# Tuning a minibinder against a tRNA-binding domain-containing protein

The target is a tRNA-binding domain-containing protein.

Target sequence: MITLEQFDEVDMRVGTITAVSLNKRARKPAYKVTVDLGELGSKTSSAQLTNYEPEEIIGKQVVCVCSFEPIRIGDVKSEIRILGSDTEDGCILLTSLGKVKDGSKIF

Starting minibinder: GLSYEDARKEAEANMKYYGYSDEEIKEGEKFVEKNMDKFLELARKYGISDERAKKLAFEATMGYVDSNEIEEWIKEGKEWDEEQ

Predicted structure:
């Protein structure tokens, strides 16, 4: 069981994927994913999304957690975590039902 | 500051999140344990704190970093930190 205070510590935002390239030194297959988070600027993630081709996800809005300390994964400073749900076909990304302003806080 | 055990626990949580098996996590912990003195020595050479060196050591286990690449990894970590 968590409190509202604990929930509020998780800074979740909507952002648009603007660039995708391989994270060559990652031990698990992963992309370097750049996300435009509006007023927060652009942030990067090492994300295990190689079940997608880059052109499928560039331009899409995704849900990001922005409240973690950065971690180095291979060639990428991973500043944010892009949310998805595991399926037997790989990770499926979460998005909003409609377009929202990049950087919008999720509650 | 961040103790060795604190850094190990944080790395374990991250590796589980990224889908590493218990075996892969244990192998990474052995790599860090075997090489931690080298990480600390090289970190001090480049003016990096012991706390940061421990984090960099565990971060190396999620990438392709061999024992002969530790100095490059430490130097890269310093450069990234200075680019904030």
């Amino acid at each position: 069981m968590i409190t509202l205070e604990q929930f509020d510590e998780v800074d979740m935002r909507v952002g648009t994927i603007t660039a995708v390239s391989l994270n060559k030194r990652a031990r698990k297959p992963a992309y370097k994913v750049t996300v435009d988070l509006g007023e927060l600027g652009s942030k990067t993630s090492s994300a295990q999304l190689t079940n997608y081709e880059p052109e499928e996800i560039i331009g899409k809005q995704v849900v990001c957690v922005c409240s973690f300390e950065p971690i180095r994964i291979g060639d990428v400073k991973s500043e944010i975590r892009i949310l998805g749900s595991d399926t037997e076909d790989g990770c499926i990304l979460l998005t909003s039902l409609g377009k929202v302003k990049d950087g919008s806080k999720i509650f | 500051g961040l103790s060795y055990e604190d850094a190990r626990k944080e790395a374990e949580a991250n590796m589980k999140y990224y889908g590493y098996s218990d075996e892969e996590i244990k192998e990474g912990e052995k790599f860090v344990e075997k090489n931690m003195d080298k990480f600390l020595e090289l970190a001090r050479k480049y003016g990096i704190s012991d706390e940061r060196a421990k984090k960099l050591a565990f971060e190396a286990t999620m990438g392709y970093v061999d024992s002969n690449e530790i100095e490059e990894w430490i130097k890269e970590g310093k450069e990234w930190d200075e680019e904030q």

All structures and binding effects described here are computed predictions, not measurements.

## 1. W73Q and W80E

Mutating the binder's helix 4 with W73Q and W80E gives a design that ranks far worse than the start. W73 lay against target R72 and hydrogen-bonded to it through the backbone; Q73 only grazes it. W80 covered target R72, D75, V76 and K77, whereas E80 keeps K77 and forms a salt bridge with R72. That charge pair apparently cannot replace both large rings.

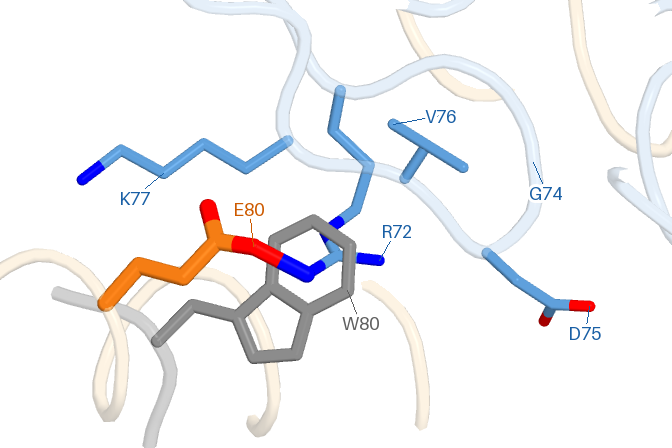
W80E beside target R72 and G74 to K77, with the old side chain gray, the new one orange and target residues blue. These views use one predicted model apiece and draw its polar contacts as dashes; some don't hold up in repeat predictions, and the text doesn't count them.

## 2. G63D

G63D, in the loop after the binder's helix 3, is far inferior by the score. Glycine brushed target R25, R27 and G74; with aspartate, the binder cannot be placed reliably. Although the charge complements the arginines, the site may need glycine's small size or backbone freedom.

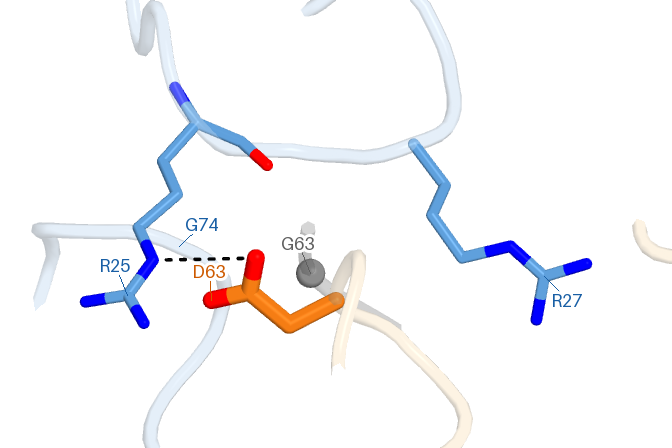
G63D near target R25, R27 and G74.

## 3. Y17W

Y17W, in binder helix 1, ranks better and becomes the running best. Both rings rest against target R81. The larger indole plausibly offers arginine more surface for packing and cation–π attraction.

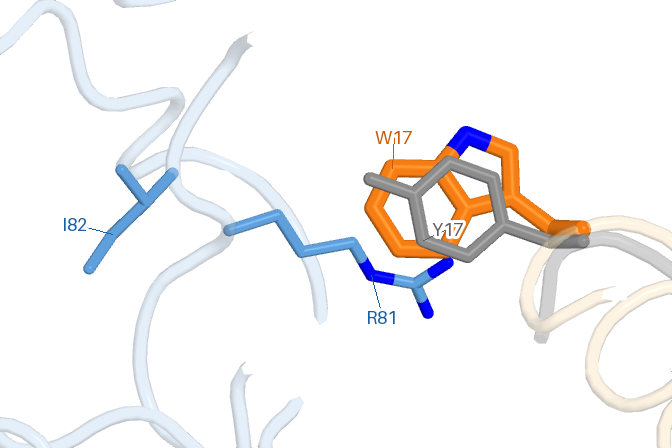
Y17W with target R81 and I82.

## 4. E24L, E59M and M62I

This mutant ranks far worse, and its pose is uncertain. In binder helix 2, E24 had a salt bridge with target K28. In helix 3, E59 lay along target I71 and R72, hydrogen-bonding to the R72 backbone, while M62 touched target I73 and paired backbones with R27. Lost polar contacts or altered shape could be responsible.

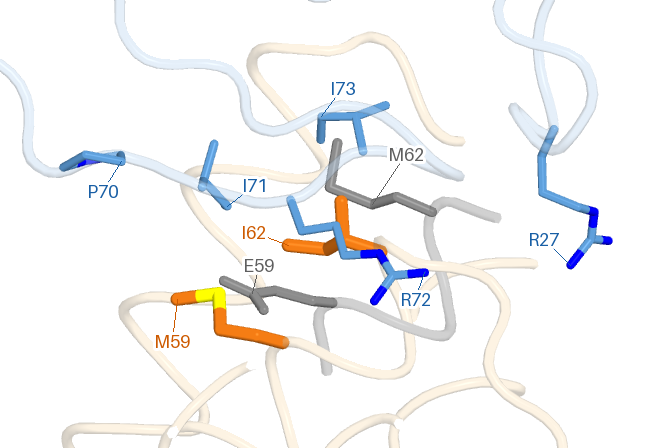
M62I and E59M with target R27 and P70 to I73.

## 5. E27K and E59Q

With E27K and E59Q the ranking is about level, so the running best stays. Binder position 27, in helix 2, loses its salt bridge to target R27, while binder K55 gains one to target E69. Q59 preserves the packing and hydrogen bond of E59, suggesting that these do not require a negative charge.

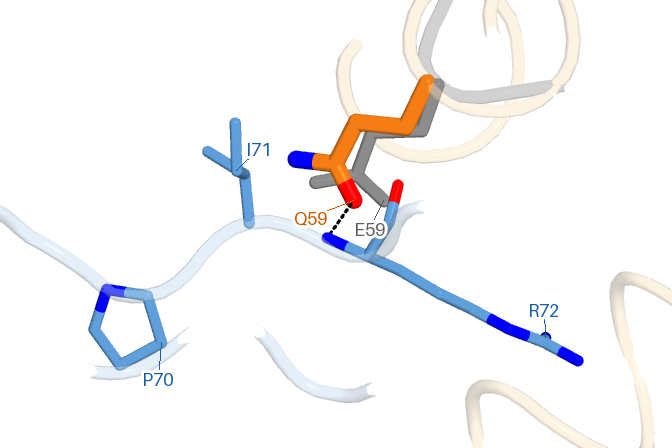
E59Q beside target P70, I71 and R72.

## 6. M15L, T61V and M62F

Together, M15L, T61V and M62F are superior by the score, and all are carried forward. Binder L15, in helix 1, loses a faint contact with target R27, while V61 and F62 keep their backbone hydrogen bonds to it. F62 reaches target I71 as well as I73, a natural hydrophobic match. Binder Y64 gains a hydrogen bond to the R27 backbone, and binder E27 loses its salt bridge. No single mutation can claim the improvement.

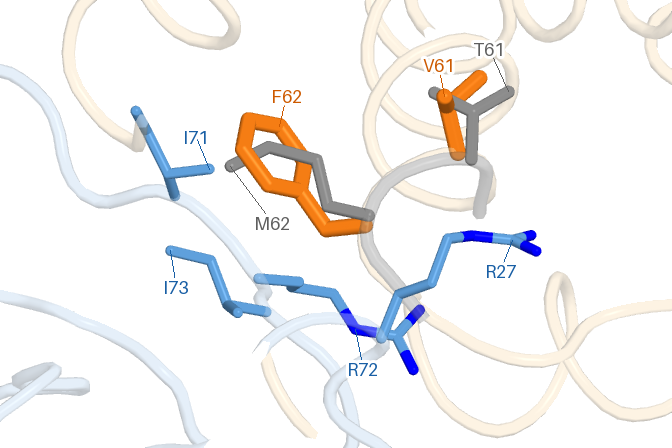
M62F and T61V with target R27 and I71 to I73.

## 7. V61A

V61A, at the end of binder helix 3, ranks far worse. Its backbone bond to target R27 survives, but the bond from binder Y64 to R27 disappears, while the binder's E27 salt bridge returns. The contacts explain little; a branched valine or threonine may support the adjoining loop better than alanine.

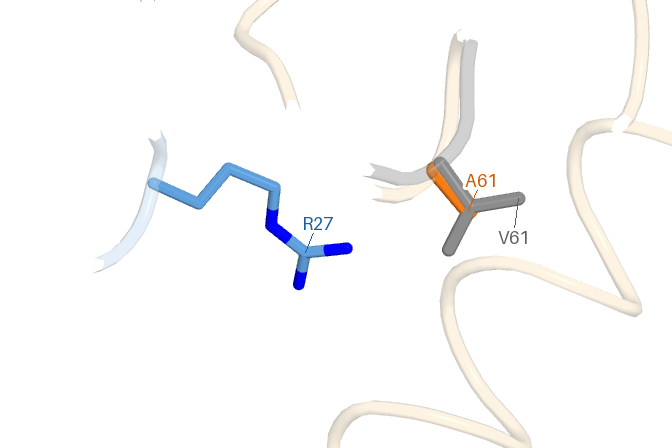
V61A beside target R27.

## 8. R52W, E59I and F62D

These helix 3 mutations leave the binder far inferior by the score, with no dependable placement. R52 only skimmed target R72, but E59I removes a side chain that hydrogen-bonded to the R72 backbone, and F62D puts a charge where a ring met target I71 and I73. Either could be costly.

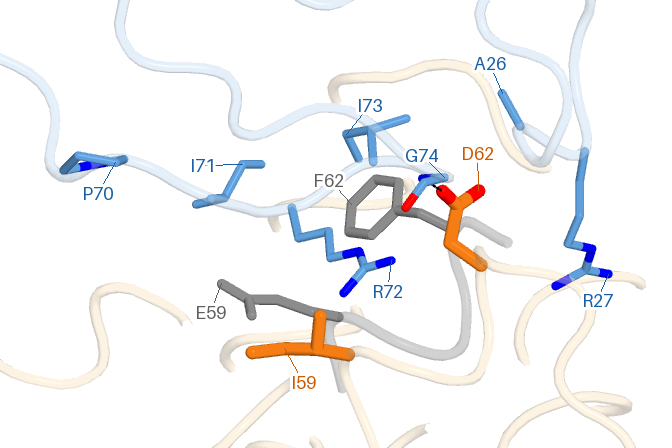
F62D and E59I with target A26, R27 and P70 to G74.

## 9. Y20E and F62L

The Y20E, F62L mutant ranks far worse. Binder Y20, in the loop after helix 1, lay against target R27 and K28; E20 still touches K28 and forms a salt bridge with R27. L62 retains the partners of F62. The long target side chains may prefer an aromatic face to an opposite charge, though Y20E is not isolated.

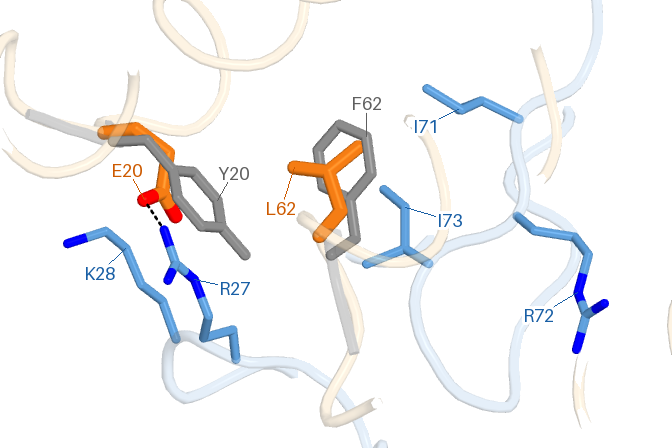
F62L and Y20E with target R27, K28 and I71 to I73.

## 10. R52T and F62L

Pairing R52T with F62L is inferior by the score. Binder position 52 loses its marginal contact with target R72, L62 still meets target I71 and I73, and binder K55 gains a hydrogen bond to the backbone of target P70. These contacts do not explain the decline.

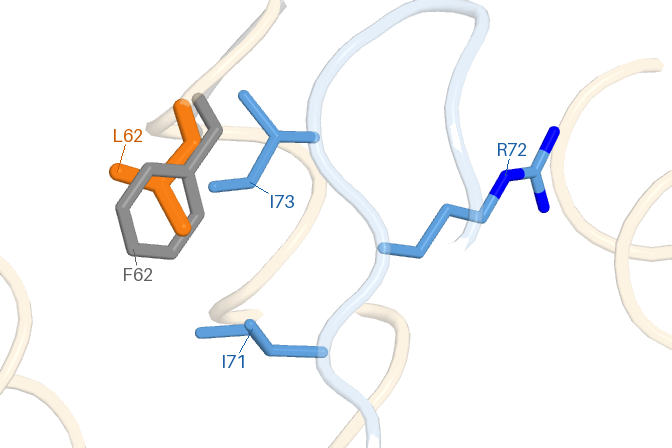
F62L against target I71, R72 and I73.

## 11. Y18N, E59Q and G63K

This mutant ranks far worse, and the model finds no trustworthy pose. Binder Y18 touched target I73, and the backbones of Y18 and G63 hydrogen-bonded to target Q48 and R27, respectively. Since E59Q was tolerated in mutant 5, suspicion falls on losing the ring or the glycine. Both charges at position 63 now accompany uncertain poses, hinting at a lack of room.

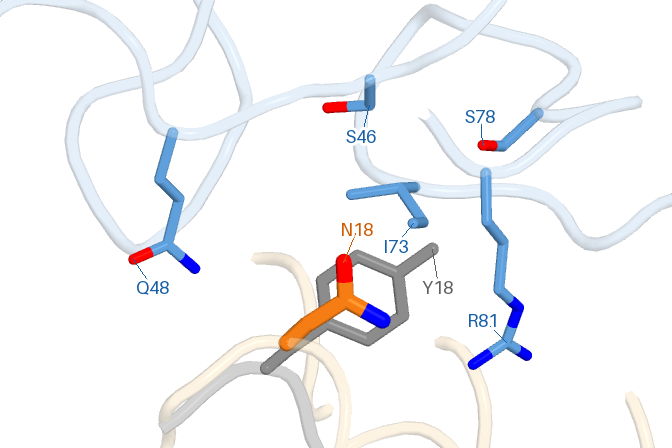
Y18N near target Q48, I73 and R81.

## 12. W73Q

Alone, W73Q in binder helix 4 ranks worse. Glutamine keeps the packing and backbone bond with target R72 and even adds a hydrogen bond to it. The broad indole probably suits this arginine better, or supports the binder's own fold.

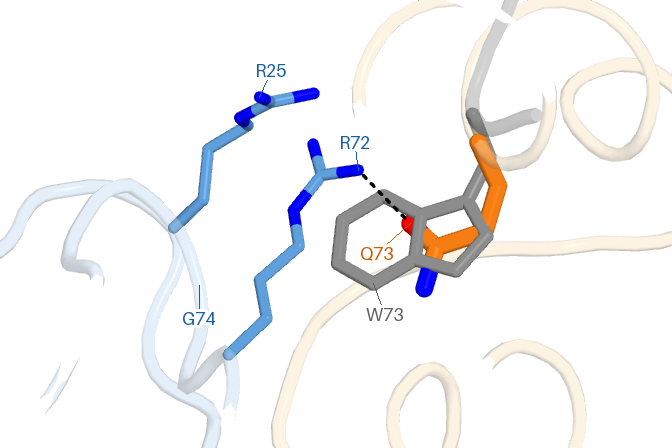
W73Q with target R25, R72 and G74.

## 13. F62I

By the score, F62I is far inferior. The binder still pairs backbones with target R27 and touches I71 and I73, so the contacts offer no explanation. Unlike methionine or phenylalanine, isoleucine branches beside the backbone and may fit this helix end poorly, perhaps also in mutant 4.

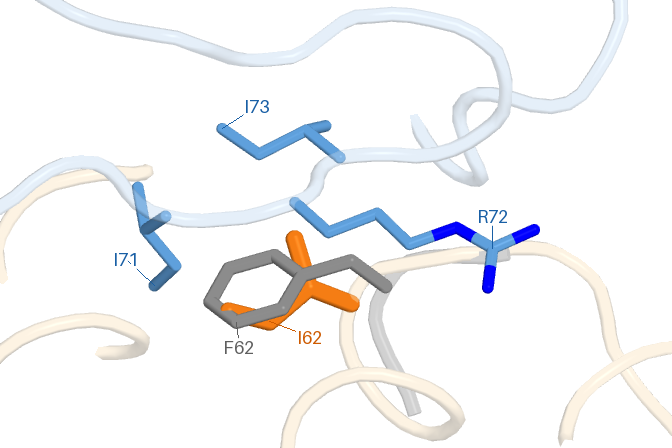
F62I against target I71, R72 and I73.

## 14. Y64V and W80M

The mutant carrying Y64V and W80M ranks better and becomes the running best. In the binder's loop, V64 keeps the backbone pairing with target R25 but loses tyrosine's packing against R25, A26 and R27 and its hydrogen bond to R27. M80 retains target R72 and K77, releasing D75 and V76. These losses do not explain the gain, which cannot be assigned to either mutation.

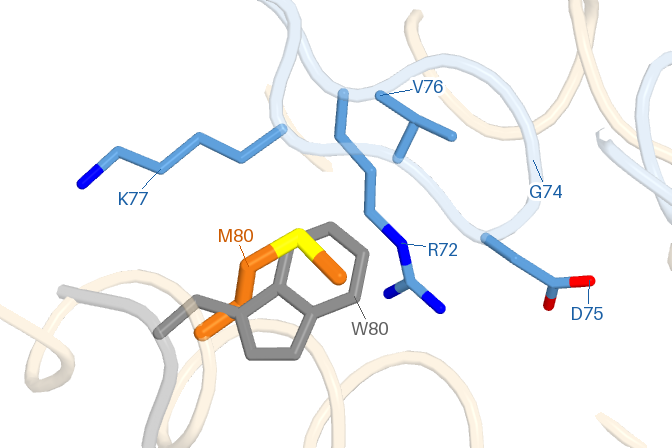
W80M beside target R72 and G74 to K77.

## 15. F62L

F62L alone ranks about the same, and the running best keeps F62. Leucine preserves the contacts with target R27, I71 and I73, so a ring seems unnecessary. This points toward Y20E and R52T as the liabilities in mutants 9 and 10, although the binder has changed since then.

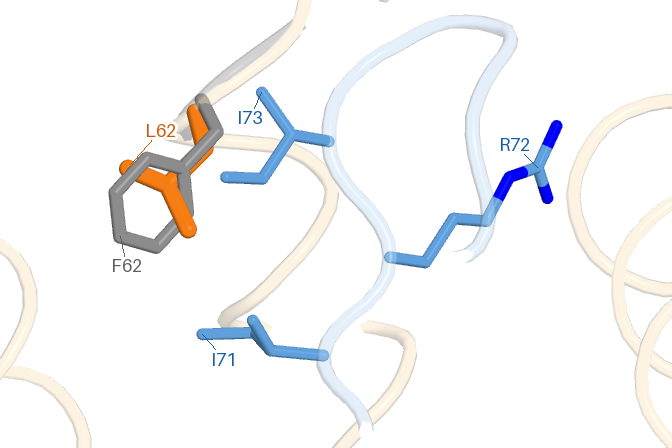
F62L next to target I71, R72 and I73.

## 16. Y18L, Y20V and F62L

Combining Y18L, Y20V and F62L is inferior by the score. Binder L18 keeps target Q48 and I73, but V20 loses target K28 and L62 loses its backbone pairing with R27. The salt bridge from binder E24 moves from K28 to R27. As F62L alone was neutral, shrinking one or both tyrosines likely matters.

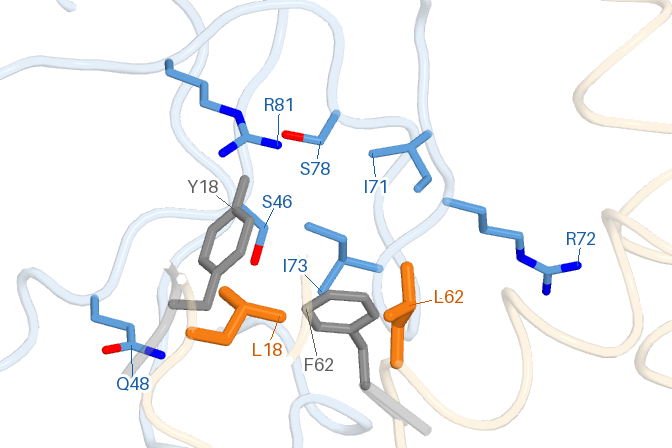
F62L and Y18L near target Q48, I71 to I73 and R81.

## 17. F62Q, W73Y and M80Y

With F62Q, W73Y and M80Y, the design ranks far worse and its position becomes unclear. Binder F62 met target I71 and I73, W73 met R72 and G74, and M80 met R72 and K77. A polar amide is a doubtful partner for isoleucines, but the helix 4 mutations could also contribute.

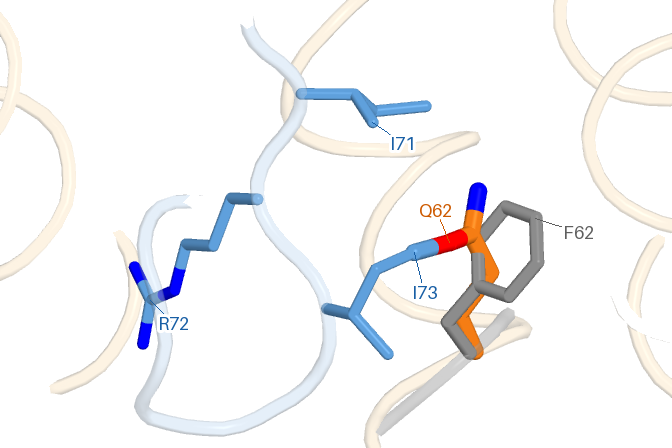
F62Q by target I71, R72 and I73.

## 18. A60K and E76D

The A60K, E76D mutant is far inferior by the score and yields no reliable complex. Binder A60, in helix 3, lightly touched target R27, and E76, in helix 4, formed salt bridges with target R25 and R72. Lysine may crowd or repel R27, and the shorter aspartate may fall short of its partners.

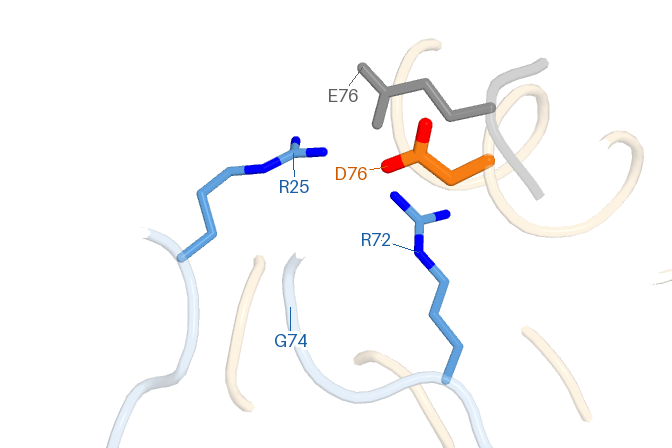
E76D, laid onto the earlier design's pose, with target R25, R72 and G74.

## The overall best design

Mutant 14 is the overall best, ranking far better than the start with a confidently predicted interface. It carries M15L, Y17W, T61V, M62F, Y64V and W80M.

Final sequence: GLSYEDARKEAEANLKWYGYSDEEIKEGEKFVEKNMDKFLELARKYGISDERAKKLAFEAVFGVVDSNEIEEWIKEGKEMDEEQ

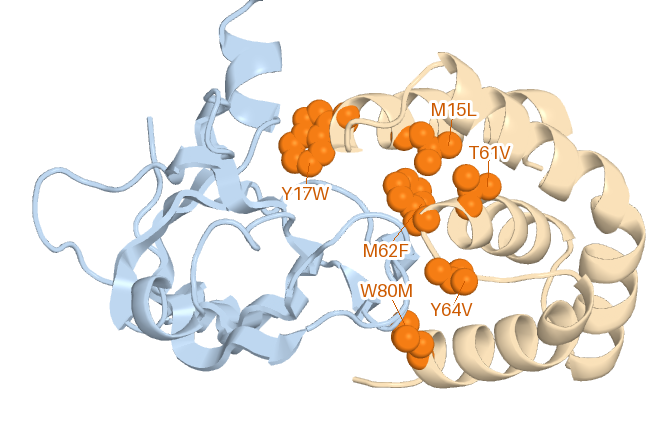
The final complex, with the target pale blue, the binder pale orange and side chains that differ from the start as orange spheres.

## What this target wants

The predictions favor broad side chains against the target's basic residues: binder W17 on R81, W73 on R72, and Y20 on R27 and K28. Methionine serves at binder position 80, against R72 and K77. The target's I71 and I73 favor phenylalanine or leucine at binder position 62, with Y18 also covering I73.

Binder residues 61 to 64 hold the target's R25–R27 loop through backbone hydrogen bonds, and the predictions favor keeping V61 and G63 there. Glutamate or glutamine at binder position 59 bonds to the target's R72 backbone, while E24 and E76 supply salt bridges, though neither was tested alone.

The predictions disfavor binder mutations V61A, F62I, G63D and W73Q individually. Evidence from combined mutations also cautions against polar residues at 62 and against trading the ring at 20 or 80 for an acid, even when a salt bridge forms.